# Fitting a minibinder to a Mut7-C RNase domain

A protein surface that mixes greasy and charged side chains poses a double problem: a binder must cover the hydrocarbon without stranding charges away from water. Here the surface belonged to a bacterial Mut7-C RNAse domain-containing protein, and the binder was a helical protein of 94 residues. All structures, and all gains, losses and ties in binding, were computed rather than measured.

Target sequence: MKFAADRMLGKLARWLRLLGYDTIYFNEICNDQFLALAKEGRILLSRNTRLKDKVETERFLFIESDDFRAQLQEVFGKLALTPDPEKFFTRCILCNGALEPVEASNVIENVPDYVLTAHSKFSRCNRCRKVYWPGTHVTRSLDEIERLFATRKST

Starting binder: MSDKEIVKELVKAFQEGKISSSETVKRIRSKFGGSSIYLALEVLKEMLGDEKKRNVAMILFVQFALENSDDDDDELLQALMSLFQSIKSSSSSQ

Backbone model:
């Protein structure tokens, strides 16, 4: 299942990418070009009321909430989706490129030597070419996430 | 029953399909307020070491991250990507 999100849904698009969904995000797009993406098999996500009044395609989902947490629940509820952890973190959240496995020999100049000796599994975005590798220590990665939660508003 | 055991019972209800991931997190937050994230993280850290419970933990980590997101979530999302790639690459079959 693939999505296209308009300018009001940038955070929703990033979260959908995190969960492994191919989600094109448009900061600007004209209405006719946006609607044409449904013919390519994408579900259109929009809060644009002018499109809501003109829509005849089953591949358009009007997003009612202005809170992105509720927006994600709307998408999952209305489309009967369940999270699939096998898809998690298979897409670049920044550019929507697929993350593909890559051999260490192909990234040797972009990765510190200690990472190359500790890991054999690397990923690279097929669009922006950013290289990803596992954290060297799961416990430290968990502590960093805990620190980030502590600095955020939890309401 | 300890606060940690209460969290474990709610996570078990999620595993058994009795409540959703959203409802699981909602109930934890309702019982413990702002401190709920640290208790949940302790339970989820233990589960990440168990291959049978890892996927459940990943789903709940994402749900907690969603509930704690704000306009500055780029760093959090990148930290989650790094963590879960590390977990997937450290499969017990290797």
């Amino acid at each position: 299942m693939k999505f296209a999100a308009d300018r009001m849904l940038g955070k929703l698009a990033r979260w959908l990418r995190l969960l492994g969904y191919d989600t094109i995000y448009f900061n600007e797009i004209c209405n006719d070009q946006f609607l044409a993406l449904a013919k390519e098999g994408r579900i259109l996500l929009s809060r644009n009321t002018r499109l809501k009044d003109k829509v005849e395609t089953e591949r358009f989902l009007f997003i009612e909430s202005d809170d992105f947490r509720a927006q994600l629940q709307e998408v999952f509820g209305k489309l009967a989706l369940t999270p699939d952890p096998e898809k998690f973190f298979t897409r670049c959240i920044l550019c929507n490129g697929a993350l593909e496995p890559v051999e260490a020999s192909n990234v040797i100049e972009n990765v510190p030597d200690y990472v190359l000796t500790a890991h054999s599994k690397f990923s690279r975005c097929n669009r922006c070419r950013k290289v990803y590798w596992p954290g060297t220590h799961v416990t430290r990665s968990l502590d960093e996430i805990e620190r980030l939660f502590a600095t955020r508003k939890s309401t | 029953m300890s606060d940690k055991e209460i969290v474990k019972e709610l996570v078990k209800a999620f595993q058994e399909g009795k409540i959703s991931s959203s409802e699981t997190v909602k109930r934890i937050r309702s019982k413990f307020g702002g401190s709920s994230i640290y208790l949940a993280l302790e339970v989820l850290k233990e589960m990440l070491g168990d291959e049978k419970k890892r996927n459940v933990a990943m789903i709940l980590f994402v749900q907690f991250a969603l509930e704690n997101s704000d306009d500055d979530d780029d760093e959090l999302l990148q930290a989650l990507m790094s963590l879960f790639q590390s977990i997937k690459s450290s499969s017990s079959s290797q």

Each round edited the template, meaning the best design so far, and was judged against it. Edited residues always belong to the binder, and the partners they touch to the target.

Round 1. Asp70Gly + Ser82Lys + Phe84Tyr. Asp70, in a loop, formed a salt bridge with Arg152 and a backbone hydrogen bond to Lys11. In helix 5, Ser82 grazed Trp133, Pro134 and Gly135, and Phe84 rested against Phe89. The variant was predicted to bind much less readily. It could not be placed reliably on the target; losing the salt bridge or burying a hydroxyl may have contributed.

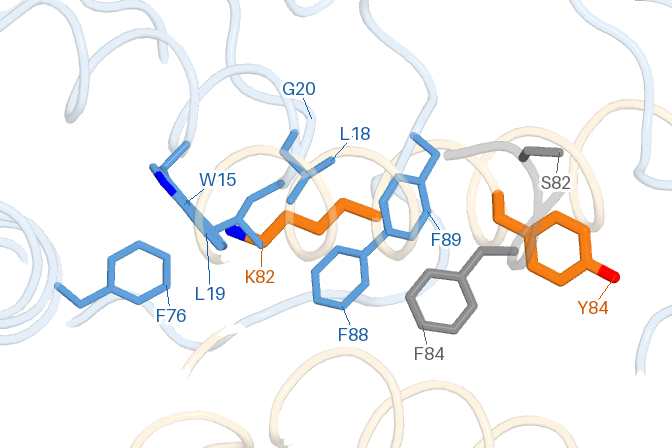
Ser82Lys + Phe84Tyr overlaid on the template near target Trp15, Phe88 and Phe89, with old side chains gray, new ones orange and target residues blue. These views use one predicted model apiece and draw its polar contacts as dashes; a bond that most other predictions lack is treated as absent in the text.

Round 2. Arg29His + Asp70Glu + Leu80Ile. Arg29, in helix 2, skimmed Ser154 and Thr155, Asp70 held Lys11 and Arg152, and Leu80, in helix 5, touched Phe89. Per the model, these edits lowered affinity. His29 found no lasting partner, while Ile80 kept Phe89. Glu70 touched Arg152 but lost both polar bonds, and binder Asp73 paired with that arginine instead. The longer acid may have disturbed the loop's network.

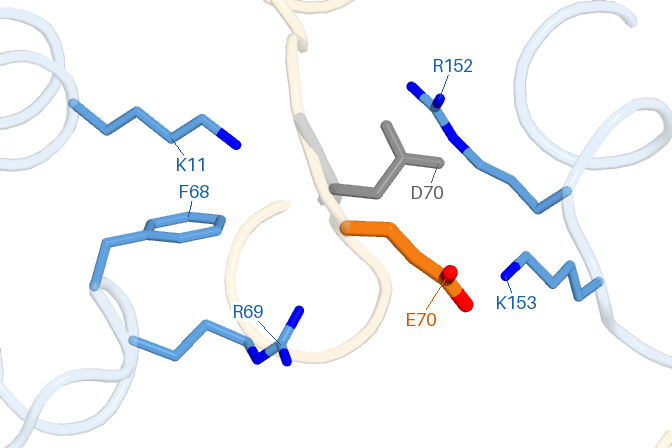
Asp70Glu beside target Lys11, Arg69 and Arg152.

Round 3. Leu66Ala + Leu76Thr. Leu66, in helix 4, nestled among Trp15, Phe68, Arg69 and Leu72; Leu76, in helix 5, lay against Leu148, Phe149 and Arg152. Against the template, the variant lost heavily on predicted affinity. No dependable complex emerged, probably because shrinking both leucines removed too much nonpolar surface.

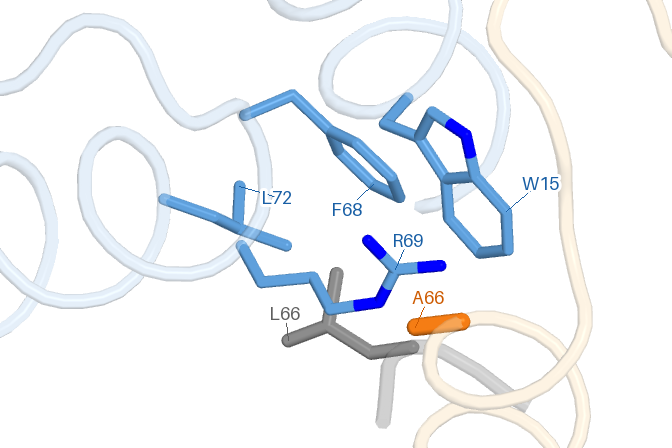
Leu66Ala among target Trp15, Phe68, Arg69 and Leu72.

Round 4. Tyr38Phe + Ile59Val. Tyr38, in helix 3, leaned on Glu146, and Ile59, in helix 4, covered Pro83, Pro85 and Phe88. According to the structural model, binding was essentially unaffected, and the template stayed. Phe38 added Ala150, and Val59 kept the same partners, suggesting that neither the hydroxyl nor the extra carbon was essential.

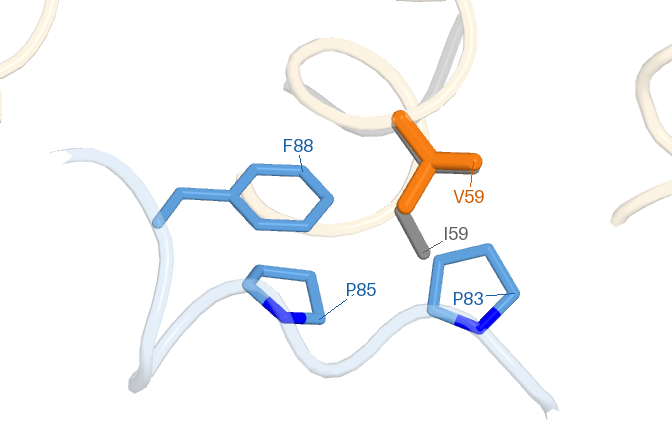
Ile59Val against target Pro83, Pro85 and Phe88.

Round 5. Asn55Met + Met81Tyr + Phe84Leu. Asn55, in helix 4, touched Pro85. Met81, in helix 5, reached Leu18, Phe89, Ile93 and Tyr132, and Phe84 met Phe89. This binder was expected to engage the target far less readily. Its placement was too uncertain to read contacts from, though a rigid tyrosine might not fit where flexible methionine had.

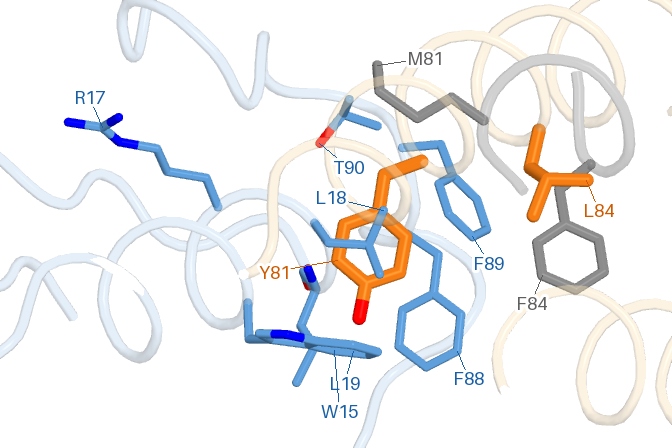
Met81Tyr + Phe84Leu overlaid on the template near target Leu18, Phe88 and Phe89.

Round 6. Arg29Tyr + Tyr38Leu + Leu80Val. Arg29 brushed the target's C-terminal end, Tyr38 met Glu146, and Leu80 met Phe89. The model indicated a steep fall in affinity and gave no trustworthy arrangement. Valine is shorter than leucine and less suited to a helix, but the other edits could equally have been responsible.

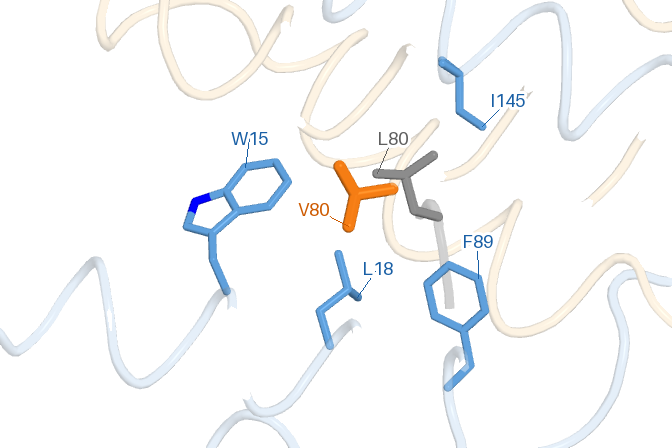
Leu80Val overlaid on the template near target Trp15, Leu18, Phe89 and Ile145.

Round 7. Ser22Phe + Asn68Tyr. Ser22, in helix 2, hydrogen-bonded to Gln73, and Asn68, in helix 4, lay against Phe149. The variant won on predicted affinity and became the template. Phe22 now rested on Gln73 and Tyr68 on Phe149, while binder Arg29 gained a hydrogen bond to target Ser154. The rings probably buried more surface than the small polar residues had, although their separate shares were unknown.

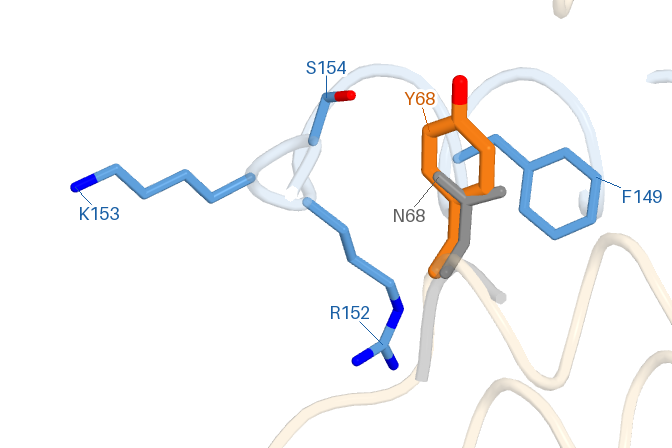
Asn68Tyr beside target Phe149, Arg152 and Lys153.

Round 8. Arg29Gln + Leu41Phe + Ile59Lys. Arg29 bonded to Ser154, Leu41 in helix 3 touched Glu146, and Ile59 covered Pro83, Pro85 and Phe88. Modelled binding decreased sharply. Gln29 kept its bond and Phe41 added Ile145 and Phe149, but Lys59 retained only Pro85. A charge on this nonpolar patch was the likeliest cause.

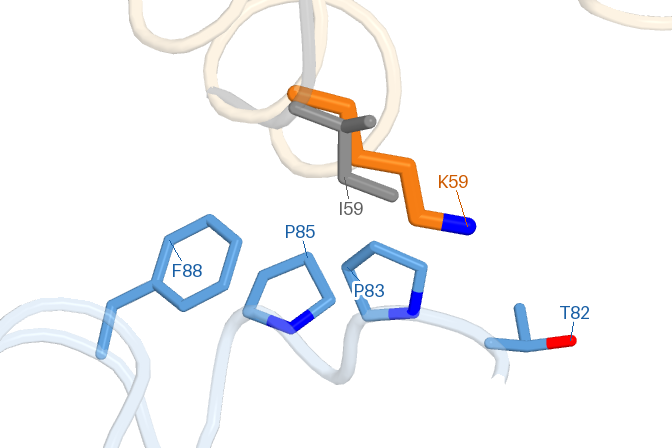
Ile59Lys near target Pro83, Pro85 and Phe88.

Round 9. Leu66Ile + Gln85Met. Leu66 sat among Trp15, Phe68, Arg69 and Leu72, and Gln85, in helix 5, touched Phe89, Trp133 and Pro134. The edited binder was predicted to bind more readily and became the template. Ile66 kept the same partners, and Met85 added Tyr132. Replacing an amide with a nonpolar chain plausibly suited these rings, though binder Phe22 also gained contact with target Leu72.

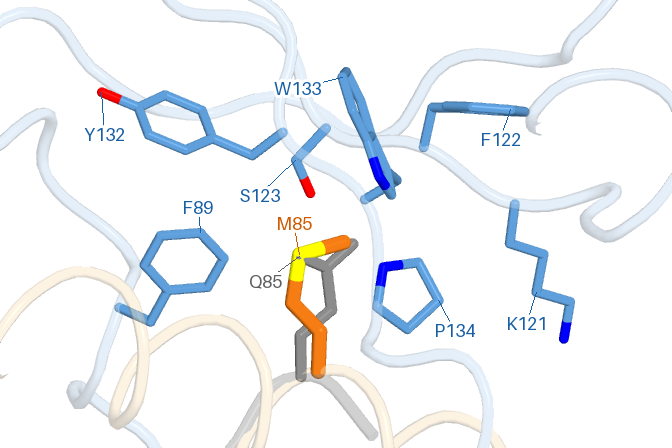
Gln85Met beside target Phe89, Tyr132, Trp133 and Pro134.

Round 10. Asn55Ser + Ser82Gln + Phe84Val. Asn55 touched Pro85, Ser82 shared a backbone hydrogen bond with Gly135, and Phe84 now lay against Phe88. Per the model, the edits boosted affinity, and all were carried forward. Ser55 only grazed Pro85, Val84 met Phe89, and Gln82 kept the backbone bond while lying along Pro134 and Gly135. Helix 5 may have seated better against this target loop, but no edit was tested alone.

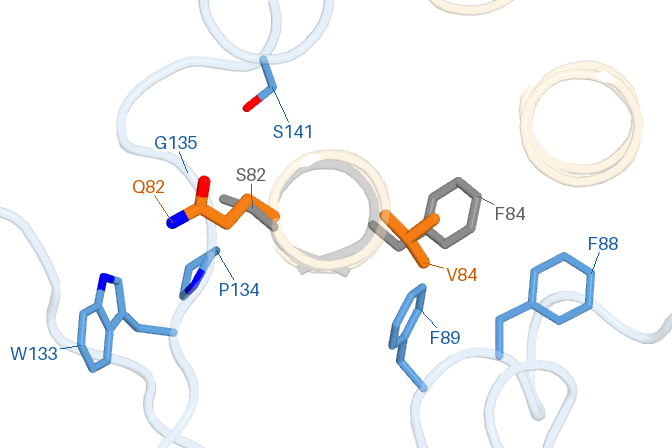
Ser82Gln + Phe84Val near target Phe88, Phe89, Pro134 and Gly135.

Round 11. Ile59Leu + Lys88Val. Ile59 covered its proline-rich patch, and Lys88, in helix 5, hydrogen-bonded to the backbone of Pro85, Glu86 and Phe88. The variant fell behind the template in predicted affinity. Leu59 kept the same partners, whereas Val88 had no stable contact. Valine cannot offer an amino group to backbone carbonyls, which probably explained the loss.

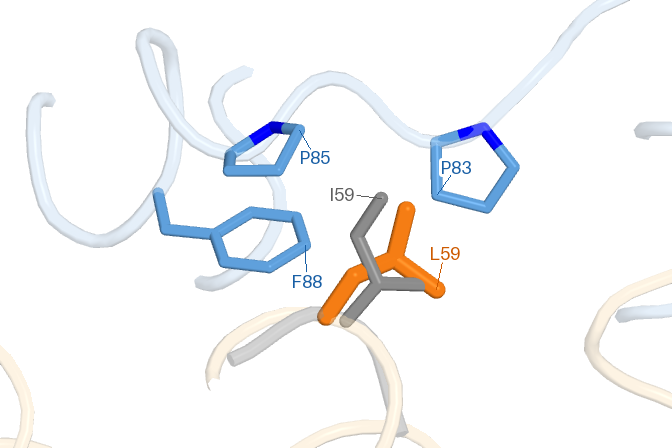
Ile59Leu against target Pro83, Pro85 and Phe88.

Round 12. Phe64Tyr + Met85Leu. Phe64, in helix 4, touched Phe149, and Met85 spanned Tyr132, Trp133 and Pro134. The structural model left binding about the same, so the template stood. Tyr64 kept Phe149, but Leu85 held only Pro134. Either methionine's longer reach mattered little, or gains elsewhere compensated, such as a salt bridge from binder Asp73 to target Arg14.

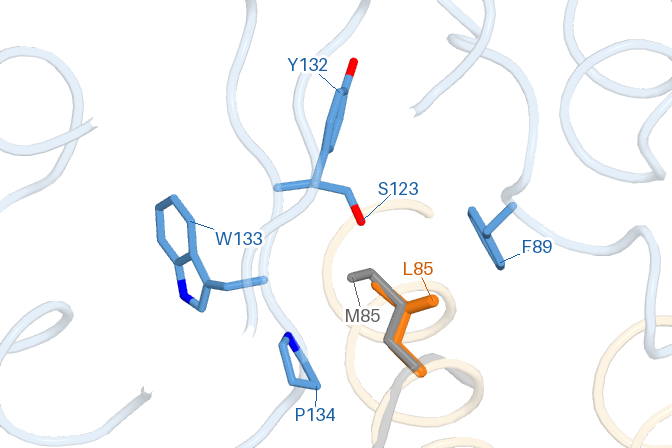
Met85Leu near target Tyr132, Trp133 and Pro134.

Round 13. Asp73Met + Leu76Thr. Asp73, in helix 5, formed salt bridges with Lys11 and Arg152 and a hydrogen bond to Trp15; Leu76 lay against Phe149 and Arg152. The binder was now predicted to bind less readily. Met73 touched Lys11 and Trp15 without polar bonds. Thr76 met Trp15 and bonded to Arg152 but left Phe149. Lost charge pairing and thinner nonpolar cover may both have counted.

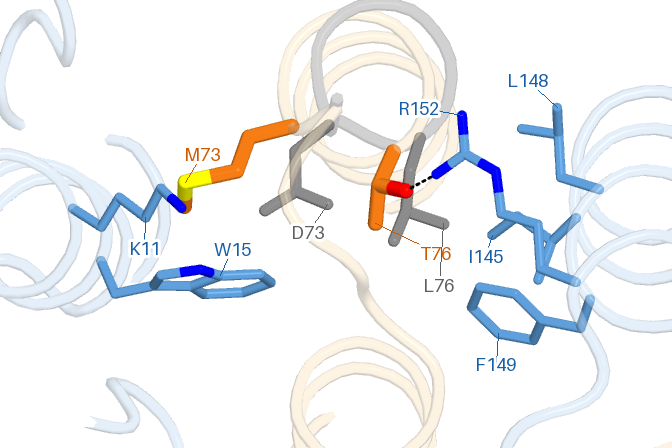
Asp73Met + Leu76Thr among target Lys11, Trp15, Phe149 and Arg152.

Round 14. Glu67Val + Tyr68Arg + Gln82Thr. Glu67, in helix 4, made a backbone hydrogen bond to Arg69, Tyr68 lay against Phe149 and Arg152, and Gln82 held Pro134 and Gly135. Computed affinity dropped greatly. Val67 bonded to Thr155 instead, Arg68 kept tyrosine's partners, and Thr82 lost the Gly135 bond and nearly all contact. Besides that loss, removing an acid and adding a base probably suited this positively charged region poorly.

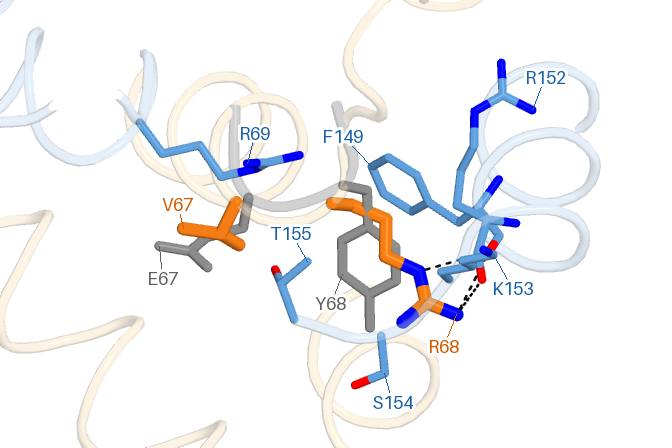
Glu67Val + Tyr68Arg near target Arg69, Phe149 and Arg152.

Round 15. Phe64Leu + Leu80Ile + Leu83Phe. Phe64 touched Phe149. In helix 5, Leu80 now reached Trp15, Leu18, Phe89 and Ile145, and Leu83 met Ser141 and Leu142. Against the template, the variant lost on predicted affinity. Phe83 added Val138 and Ile145, but Leu64 scarcely reached Phe149, and Ile80 gave up Trp15 and Phe89. Weaker contact with the target's rings apparently outweighed the additions.

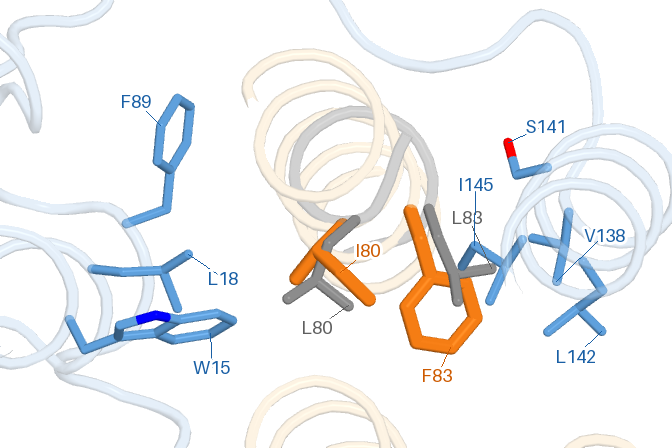
Leu80Ile + Leu83Phe near target Trp15, Phe89, Leu142 and Ile145.

The best design was the product of round 10, carrying Ser22Phe + Asn55Ser + Leu66Ile + Asn68Tyr + Ser82Gln + Phe84Val + Gln85Met. Its interface was modelled with confidence, and its predicted binding far exceeded that of the starting binder.

Final binder: MSDKEIVKELVKAFQEGKISSFETVKRIRSKFGGSSIYLALEVLKEMLGDEKKRSVAMILFVQFAIEYSDDDDDELLQALMQLVMSIKSSSSSQ

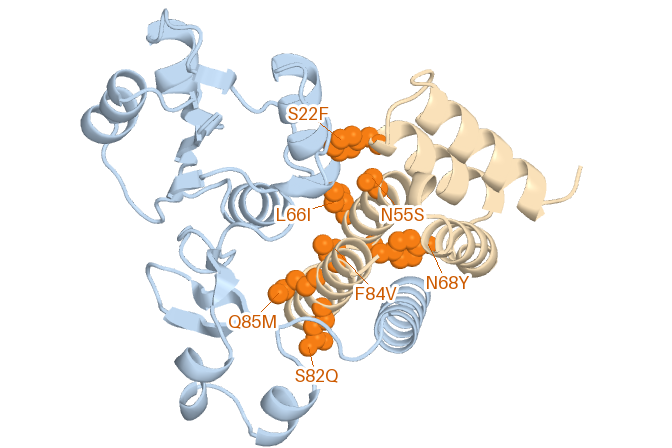
The final complex, with the target pale blue, the binder pale orange and side chains that differ from the start as orange spheres.

For this target, the predictions favored a broad nonpolar face on binder helices 4 and 5. It comprised Ile or Val at 59 for Pro83, Pro85 and Phe88; Ile66 and Leu80 around Trp15; Leu76 and aromatic rings at 64 and 68 against Phe149; and Met81, Val84 and Met or Leu at 85 along Phe89 and the Tyr132 to Pro134 stretch. Binder Phe22 extended the cover to target Leu72, Gln73 and Phe76. The favored polar anchors were Asp70 and Asp73 facing target Lys11 and Arg152, Gln82 along Gly135, and Lys88 reaching the target's backbone.

Since edits always came in groups, the warnings remained inferences. The predictions argued against a charge at binder position 59, arginine at 68, shrinking 66 or 76, beta-branched residues at 80, and removing the polar anchors.